Designing a minibinder against a RidA family protein

The target is a RidA family protein from Pseudomonadota, and the sequence used may be a single domain of it.

Target sequence: MTKPQSAPKQVVEVSGLPKPRGVWSVAVTATPGRLVFVSGLLSKDSDGEVVGIGDMAAQMEQVLKNLELAMQSAGGTLDDIVRVDLYTRDISKFAEIHAVRARYFKKDPPASTMVEVSALTDPRCLIELTAIAVLP

The site centers on the target helix that carries F94, A95, E96, H98, A99, A102 and R103. Around it lie loop residues, including R21, G22, W24, I91, S92, K93 and K106, and E116 on a strand. All structures and binding outcomes here are computational predictions, not assay results.

The starting binder has 70 residues: SKEELIRAAKLLNVNPEVFIGKDNLSSEEKEEILEMEIDLAEEFNEQGKPFYSKEDIEEARRLLEEFKKQ

A model of the two together, with the target as the first chain:
């Protein structure tokens, strides 16, 4: 019996829509498993200090490191993530944000939304990420 | 060289430290990421809210091609 790499997550090919040019999927399916809901993560370290004030790439990096920690604590990895939502204070930084995430999500990337928002709960924070994962 | 990557990243409003400070990225990975960013910038402009000039996108692509030659 193979490990559950028939695994909950599969990228859906949606004929009739163009394939994404970046590291996201139009749709992702998952077989039933243990759901992980990750609260909005900000660029804060383990002491609660904001990392990378004024620096979108550094903040995105820290947010993704925090996401890795959350997934590890739940018994998974970033590969188990089926959905992310990104909330940025500056959508003109889209390419920079994407360049950072491209180093973390490579194969079968999650479904994704990114939008600009007028505020986050900490005004020093430039980006917030939520995620949903399915563990075997 | 790194100079081409740095200049291209700046044209796309990307902090070059995304590439330069990541010693674990191969040249091929850097090329792939930069090419995606150029393609996405072009697509974003085509949707009617151009944050990038066509000249900057063209120059970024020229710089990527120069980097690939090395």
């Amino acid at each position: 019996m193979t490990k559950p790499q028939s695994a909950p997550k599969q990228v859906v090919e949606v004929s009739g829509l163009p394939k994404p040019r970046g590291v996201w999927s139009v749709a992702v399916t998952a077989t039933p498993g243990r759901l992980v809901f990750v609260s909005g993560l900000l660029s804060k370290d383990s002491d609660g200090e904001v990392v990378g004030i004024g620096d979108m790439a550094a903040q995105m990096e820290q947010v993704l490191k925090n996401l890795e920690l959350a997934m590890q604590s739940a018994g998974g990895t970033l590969d188990d993530i089926v959905r992310v939502d990104l909330y940025t204070r500056d959508i003109s930084k889209f390419a920079e944000i994407h360049a950072v995430r491209a180093r973390y999500f490579k194969k079968d990337p999650p479904a994704s939304t990114m939008v600009e928002v007028s505020a986050l709960t900490d005004p020093r924070c430039l980006i917030e990420l939520t995620a949903i994962a399915v563990l075997p | 060289s790194k100079e081409e990557l740095i200049r291209a990243a700046k044209l796309l409003n990307v902090n070059p430290e995304v590439f330069i400070g990541k010693d674990n990225l191969s040249s091929e990975e850097k090329e792939e990421i930069l090419e995606m960013e150029i393609d996405l910038a072009e697509e974003f402009n085509e949707q009617g809210k151009p944050f990038y000039s066509k000249e900057d996108i063209e120059e970024a692509r020229r710089l990527l091609e120069e980097f690939k030659k090395q």

It meets the target through a long loop and its second helix. Substitutions are always in the binder, and each variant is compared with the parent sequence, meaning the best design up to that point.

The first substitution is K49R, at a loop lysine with no steady target contact. All told, the variant is predicted to bind more strongly, and it becomes the parent sequence. R49 only grazes target I91, too little contact to explain the gain.

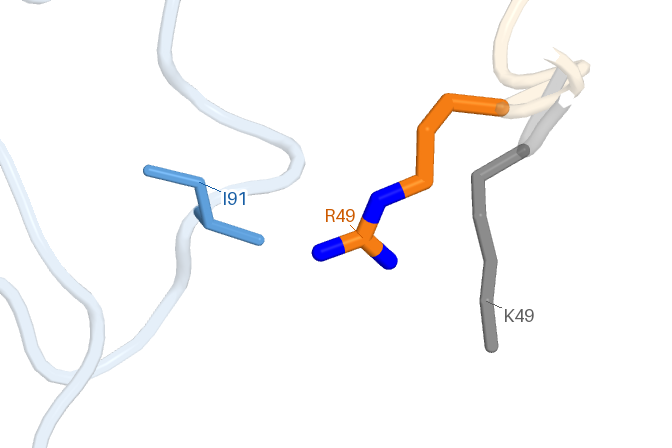
K49R beside target I91, with the old side chain gray, the new one orange and target residues blue. Only one of the repeated predictions is pictured each time, with dashes for its possible hydrogen bonds; a bond that most other predictions lack is treated as absent in the text.

The next variant combines E4L, E37K and R49K. E4 in helix 1 is off the interface, and R49 grazes target I91. E37 in helix 2 rests against target A95, H98 and A99, hydrogen bonding to H98 and the A99 backbone. The set is predicted to hurt binding badly and is dropped. No reliable pose emerges. Reversing the charge at 37 may disrupt those hydrogen bonds, though the other changes could contribute.

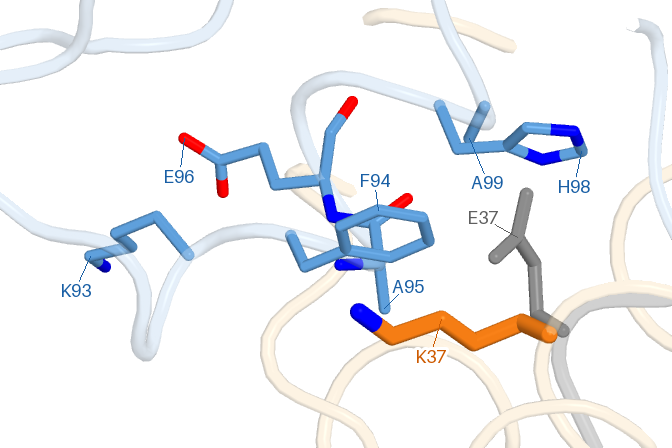
E37K laid onto the earlier pose, near target A95, H98 and A99.

L25I changes a loop leucine that lies against target R103. The variant is predicted to bind about as strongly as the parent sequence, which stays. Isoleucine keeps the same contact, so either isomer seems able to cover the arginine's aliphatic stem.

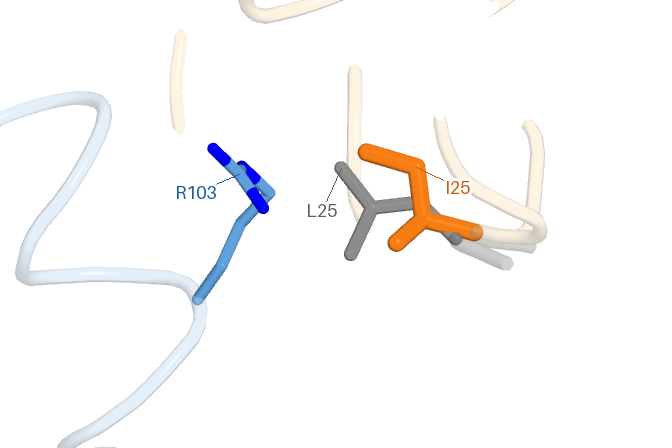
L25I beside target R103.

N13L, E29Q and F44K come together. Loop residue N13 touches and hydrogen bonds to target K93, while in helix 2, E29 forms a salt bridge with target K106 and F44 contacts target F94. On this prediction, they would make binding much weaker, and none is kept. The binder has no convincing placement. Each removes a different kind of chemistry (a polar amide, a charge, an aromatic ring), so the cause is unresolved.

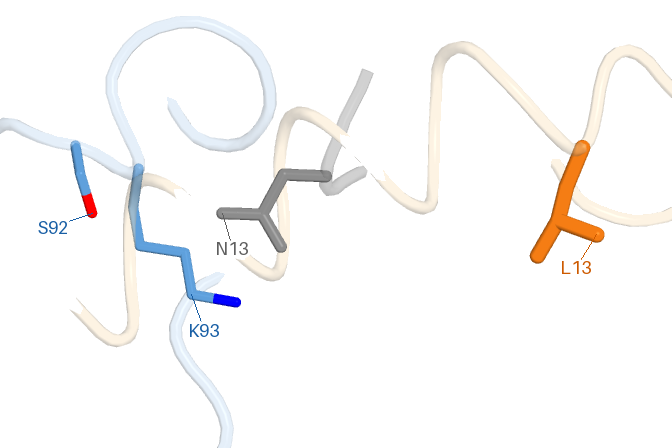
N13L laid onto the earlier pose, near target S92 and K93.

L25I returns with E37H and N45S. L25 lies on target R103, E37 bonds to target H98 and A99, and N45 in helix 2 has no steady contact. The substitutions are expected to raise affinity, and all are carried forward. The pose shifts: H37 sits against target F94 and A95 and hydrogen bonds to the S92 and A95 backbone, while I25 reaches target A99 and A102 as well as R103. Histidine's ring can both pack and donate a hydrogen bond, which plausibly suits this spot, but its effect is not isolated.

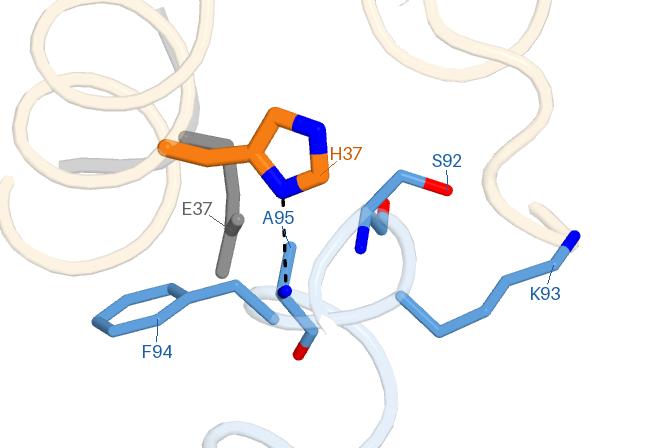
E37H near target S92, F94 and A95, with the old binder laid onto the new pose.

V14L, K30I and Q47E follow. V14 in the loop covers target A95 and E96; K30 and Q47 in helix 2 make no lasting contact. Overall, this variant is predicted to bind far more weakly and is set aside. It has no dependable pose, and the earlier contacts do not reveal which change is responsible.

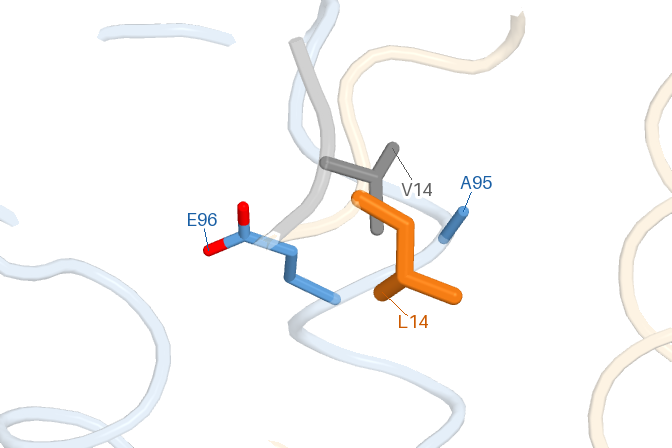
V14L beside target A95 and E96.

E32D and E35K alter helix 2 glutamates that both brush target R21, with E32 also grazing target G22. The pair looks very harmful to predicted binding, so the parent sequence stands. The model finds no settled pose. A lysine at 35 might repel the target arginine.

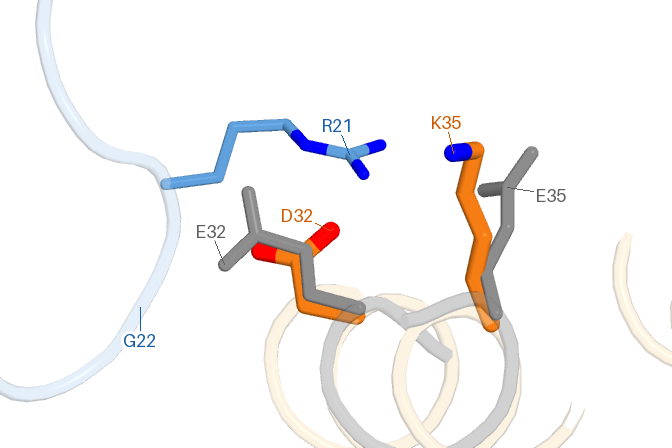
E32D and E35K laid onto the earlier pose, near target R21 and G22.

E32D is next paired with V14Q, replacing the glutamate that brushes target R21 and the valine over target A95 and E96. This variant is predicted to bind more strongly than the parent sequence and replaces it. Q14 hydrogen bonds to the backbone of target S92, A95 and E96 and lies against K93 and A95, while D32 still hardly reaches R21. Binder F19, D23 and N24 also gain contacts. The longer reach at 14 is a likely contributor, and the tolerance of D32 points to E35K as the previous variant's problem.

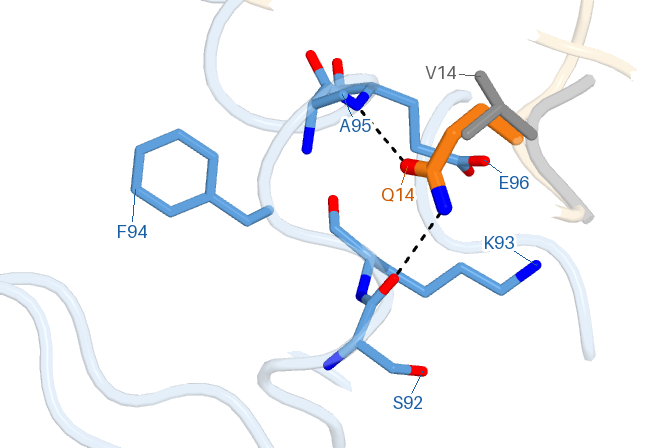
V14Q beside target S92, K93, A95 and E96.

Q14K, I25R and F51L are all in loops. Q14 bonds to the target backbone, I25 covers target A99, A102 and R103, and F51 rests on target I91 and S92. The prediction is much weaker binding, and the variant is discarded. No pose is trustworthy. The new positive charges would sit near target K93 and R103, so repulsion is plausible, as is poorer packing without the ring at 51.

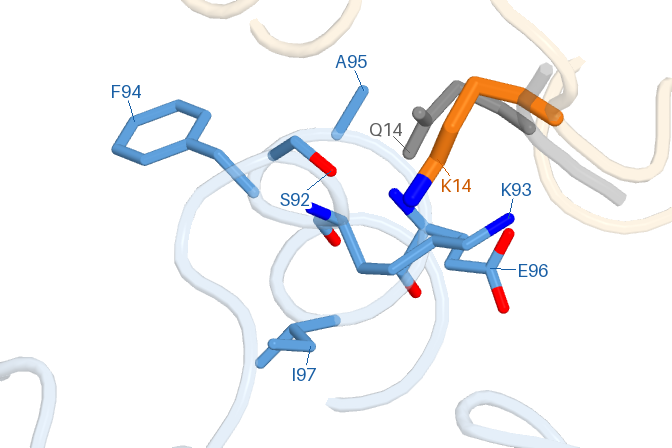
Q14K laid onto the earlier pose, near target K93, A95 and E96.

In N15H, D23A and D39Q, loop residue N15 touches target A57 and makes a backbone hydrogen bond with target E96, D23 lies against target R103, and D39 in helix 2 salt-bridges target R21. These substitutions are expected to lower affinity sharply and are not retained. The complex cannot be placed with confidence. Removing acids from beside target arginines may matter, as may the bulkier ring at 15.

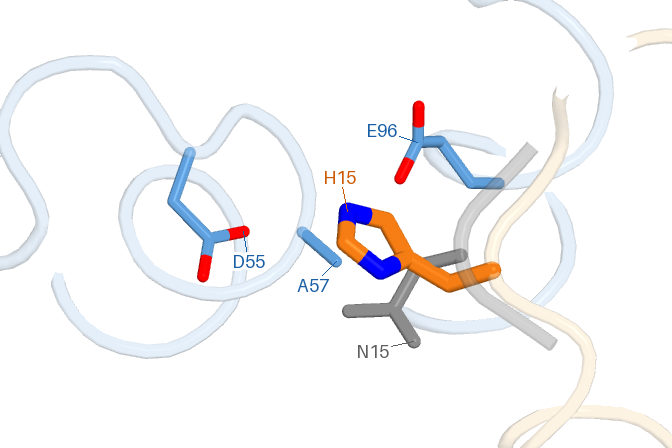
N15H near target D55, A57 and E96.

Q14L, D32E and E35D replace the backbone-bonding glutamine and the acids that skim target R21. Taken together, they give stronger predicted binding and a new parent sequence. L14 lies across target K93, A95 and E96. The restored E32 now contacts R21 and forms a salt bridge with it, while D35 remains marginal. Nonpolar packing at 14 and the longer acid at 32 may both help. Glutamine's hydrogen bonds appear dispensable, and leucine alone seems an unlikely cause of the earlier V14L variant's poor showing.

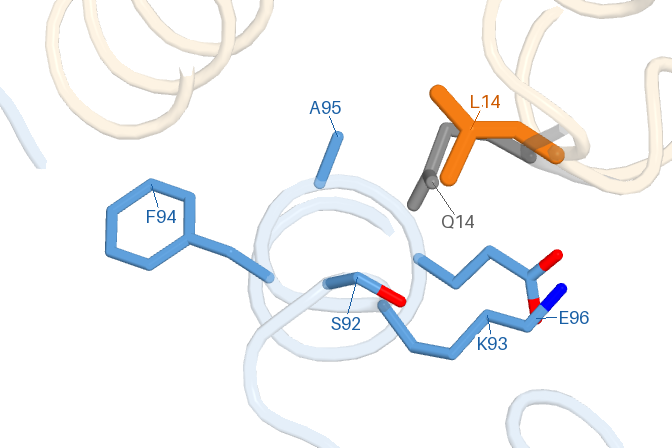
Q14L beside target K93, A95 and E96.

K30I, H37A and K69S change the histidine that sits on target F94 and A95 and bonds to the A95 backbone, plus lysines in helices 2 and 3 that lack steady contacts. The combination is predicted to hurt binding greatly and is left behind. A37 scarcely reaches F94 and A95, and the backbone hydrogen bonds of binder N13 and N15 disappear. Losing the ring probably loosens the interface, although K30I has now appeared in two poor variants and may share the blame.

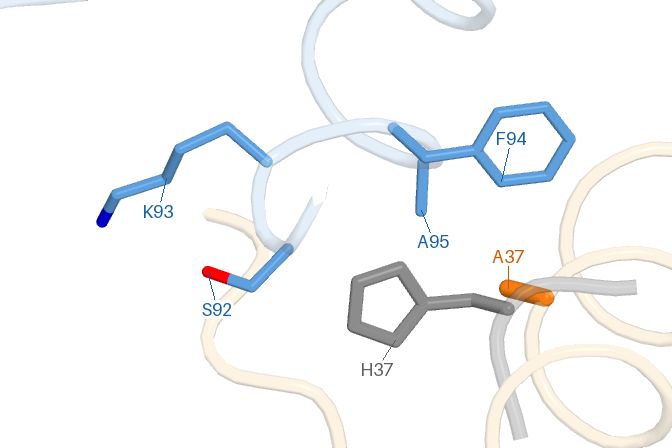
H37A beside target F94 and A95.

E4L, A8V and A9M fall in helix 1, where none of the old residues holds a target contact. It seems from the prediction that this variant binds more strongly than the parent sequence, and it is adopted. The new side chains stay off the target too, and binder F19 and I25 each give up some packing. The contacts do not explain the gain; larger nonpolar residues might stabilize the binder's own fold.

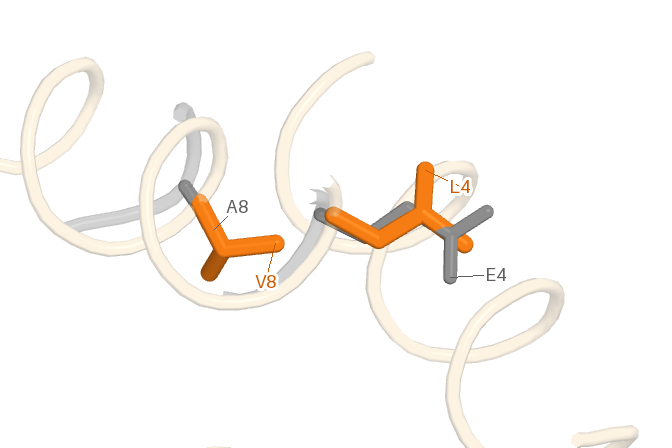
E4L and A8V, with no target residue close enough to draw.

E32Q, M36I and D39Y are in helix 2. E32 and D39 form salt bridges with target R21, and M36 fits against target R21, G22, W24 and F94. As modelled, they would weaken binding substantially, so the parent sequence is unchanged. Q32 only skims R21, Y39 makes no steady contact, and I36 loses G22. Binder D35 picks up a salt bridge with R21, but it apparently cannot make up for the neutralized acids and altered packing.

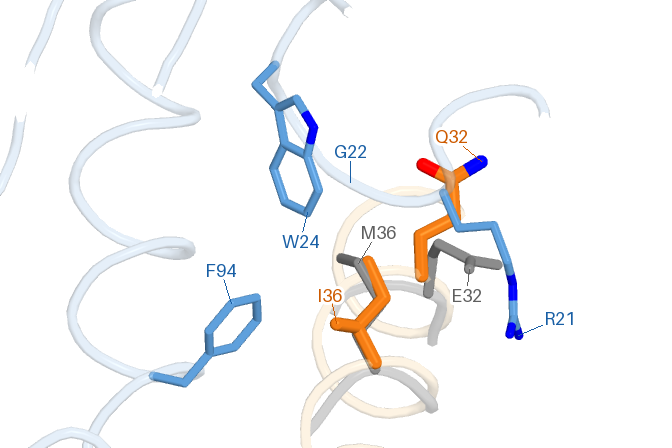
M36I and E32Q near target R21, G22, W24 and F94.

L14A, N15D and R49Q act on loops. L14 covers target K93, A95 and E96, N15 has its backbone bond with E96, and R49 by now salt-bridges target E116. Affinity is expected to fall steeply, and the variant is not kept. No credible pose is found. Alanine offers less packing, aspartate brings negative charge near target D55 and E96, and glutamine cannot form a salt bridge; any of these could be responsible.

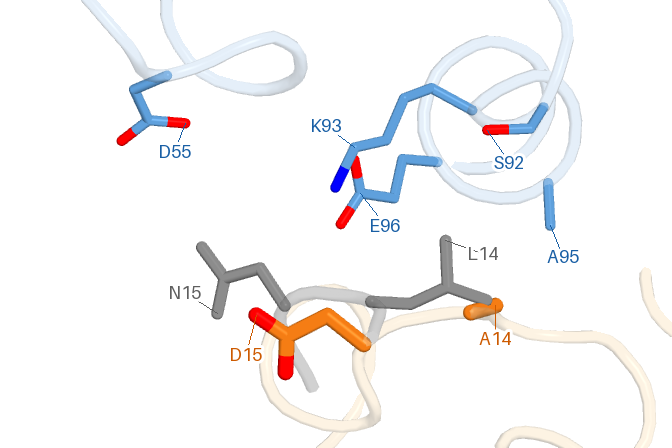
L14A and N15D near target D55, K93, A95 and E96.

I33F changes a helix 2 isoleucine seated against target A95 and H98. In all, the variant is predicted to bind far more weakly, and I33 stays. F33 contacts target V23, H98, A99 and A102, but binder V18 loses target A99, I25 loses A102 and M36 loses W24. This lone substitution accounts for the drop, probably because the ring is too bulky and unseats its neighbors.

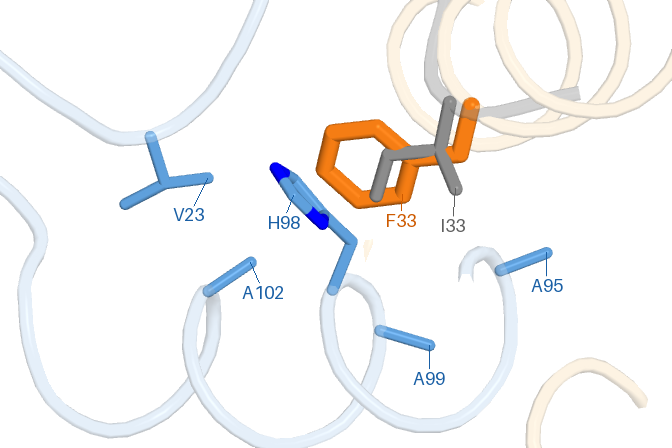
I33F among target V23, A95, H98, A99 and A102.

N15F and R49E replace the asparagine bonded through its backbone to target E96 and the arginine paired with target E116. The two are predicted to damage binding severely and are dropped. The pose is left uncertain. E49 would face a like charge, and phenylalanine may not fit the loop at 15.

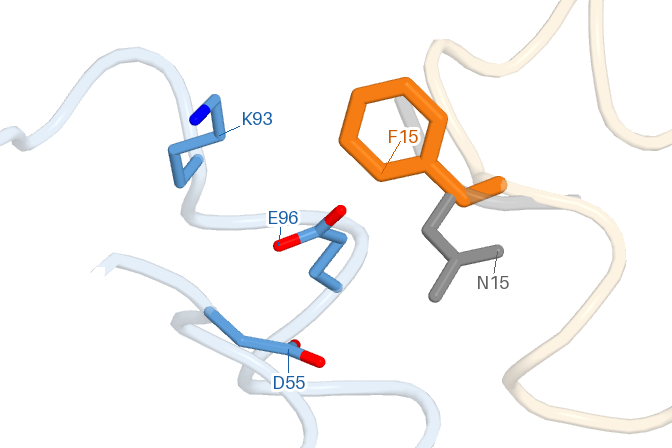
N15F near target D55, K93 and E96.

Next are N13L, I25Q and F44T. N13 makes a backbone hydrogen bond with target K93, I25 lies on target A102 and R103, and F44 on target I91. Predicted binding is much weaker than for the parent sequence, which remains. Again no pose is reliable. Polar residues at 25 and 44 likely give up hydrophobic packing, and leucine at 13 could disturb the loop.

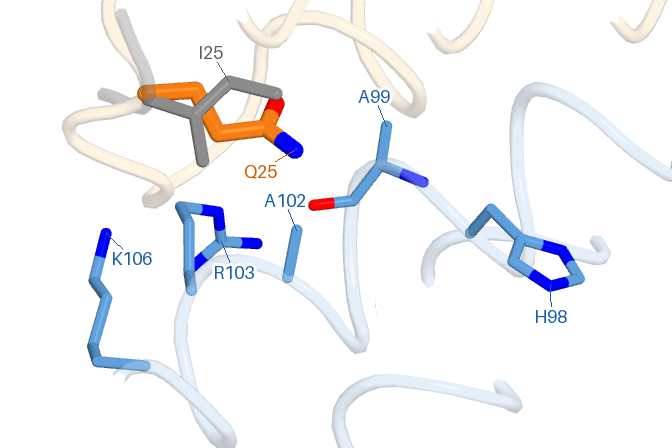
I25Q laid onto the earlier pose, near target A102 and R103.

E32I, L34I and F44R are all in helix 2. E32 pairs with target R21, L34 grazes target A95, and F44 rests on target I91. On this prediction, binding would be weaker, and the variant is not adopted. I32 still touches R21 but cannot salt-bridge it, I34 has no steady contact, and R44 hardly meets I91. Binder R49 also loses its bridge to target E116. The lost charge pairs and aromatic packing probably contribute.

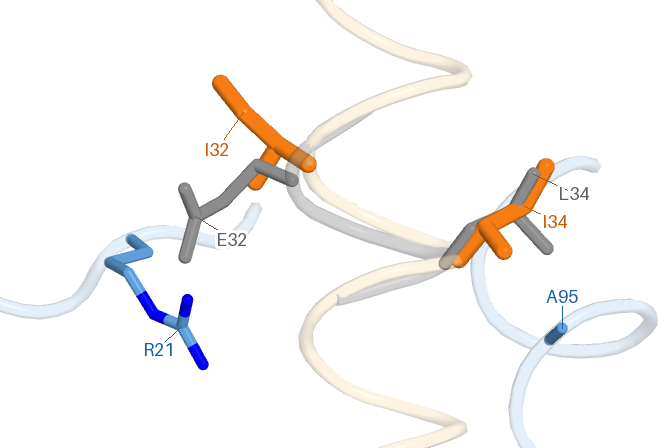
E32I and L34I near target R21 and A95.

The best design overall is the one that added E4L, A8V and A9M. It also differs from the start by V14L, L25I, E35D, E37H, N45S and K49R. It is predicted to bind far better than the starting binder, with a confidently modelled interface.

Final sequence: SKELLIRVMKLLNLNPEVFIGKDNISSEEKEEILDMHIDLAEEFSEQGRPFYSKEDIEEARRLLEEFKKQ

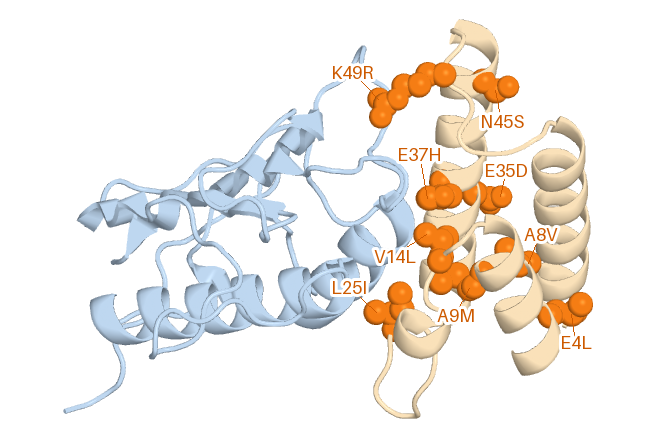
The final complex, with the target pale blue, the binder pale orange and side chains that differ from the start as orange spheres.

The predictions favor a binder that covers the target helix with moderately sized nonpolar side chains: L14 over target K93, A95 and E96, V18 and F19 at A99, I25 at A102 and R103, and I33 at A95 and H98. Binder H37 adds a ring that packs and hydrogen bonds at target A95, and M36 and L40 lie against target F94. Aromatic F44 and F51 cover target I91, while N13 and N15 supply backbone hydrogen bonds. At the edges, the predictions favor complementary charge, with acids at 32 and 39 for target R21 and arginine at 49 for target E116.

The clearest thing to avoid is a bulky ring at 33. Variants that put positive charge at 14, 25, 35 or 37, remove the acids facing target R21, shrink 14 or 37 to alanine, or replace N13, N15 or F44 also fare poorly in the predictions, though each carries several substitutions, so those warnings are less certain.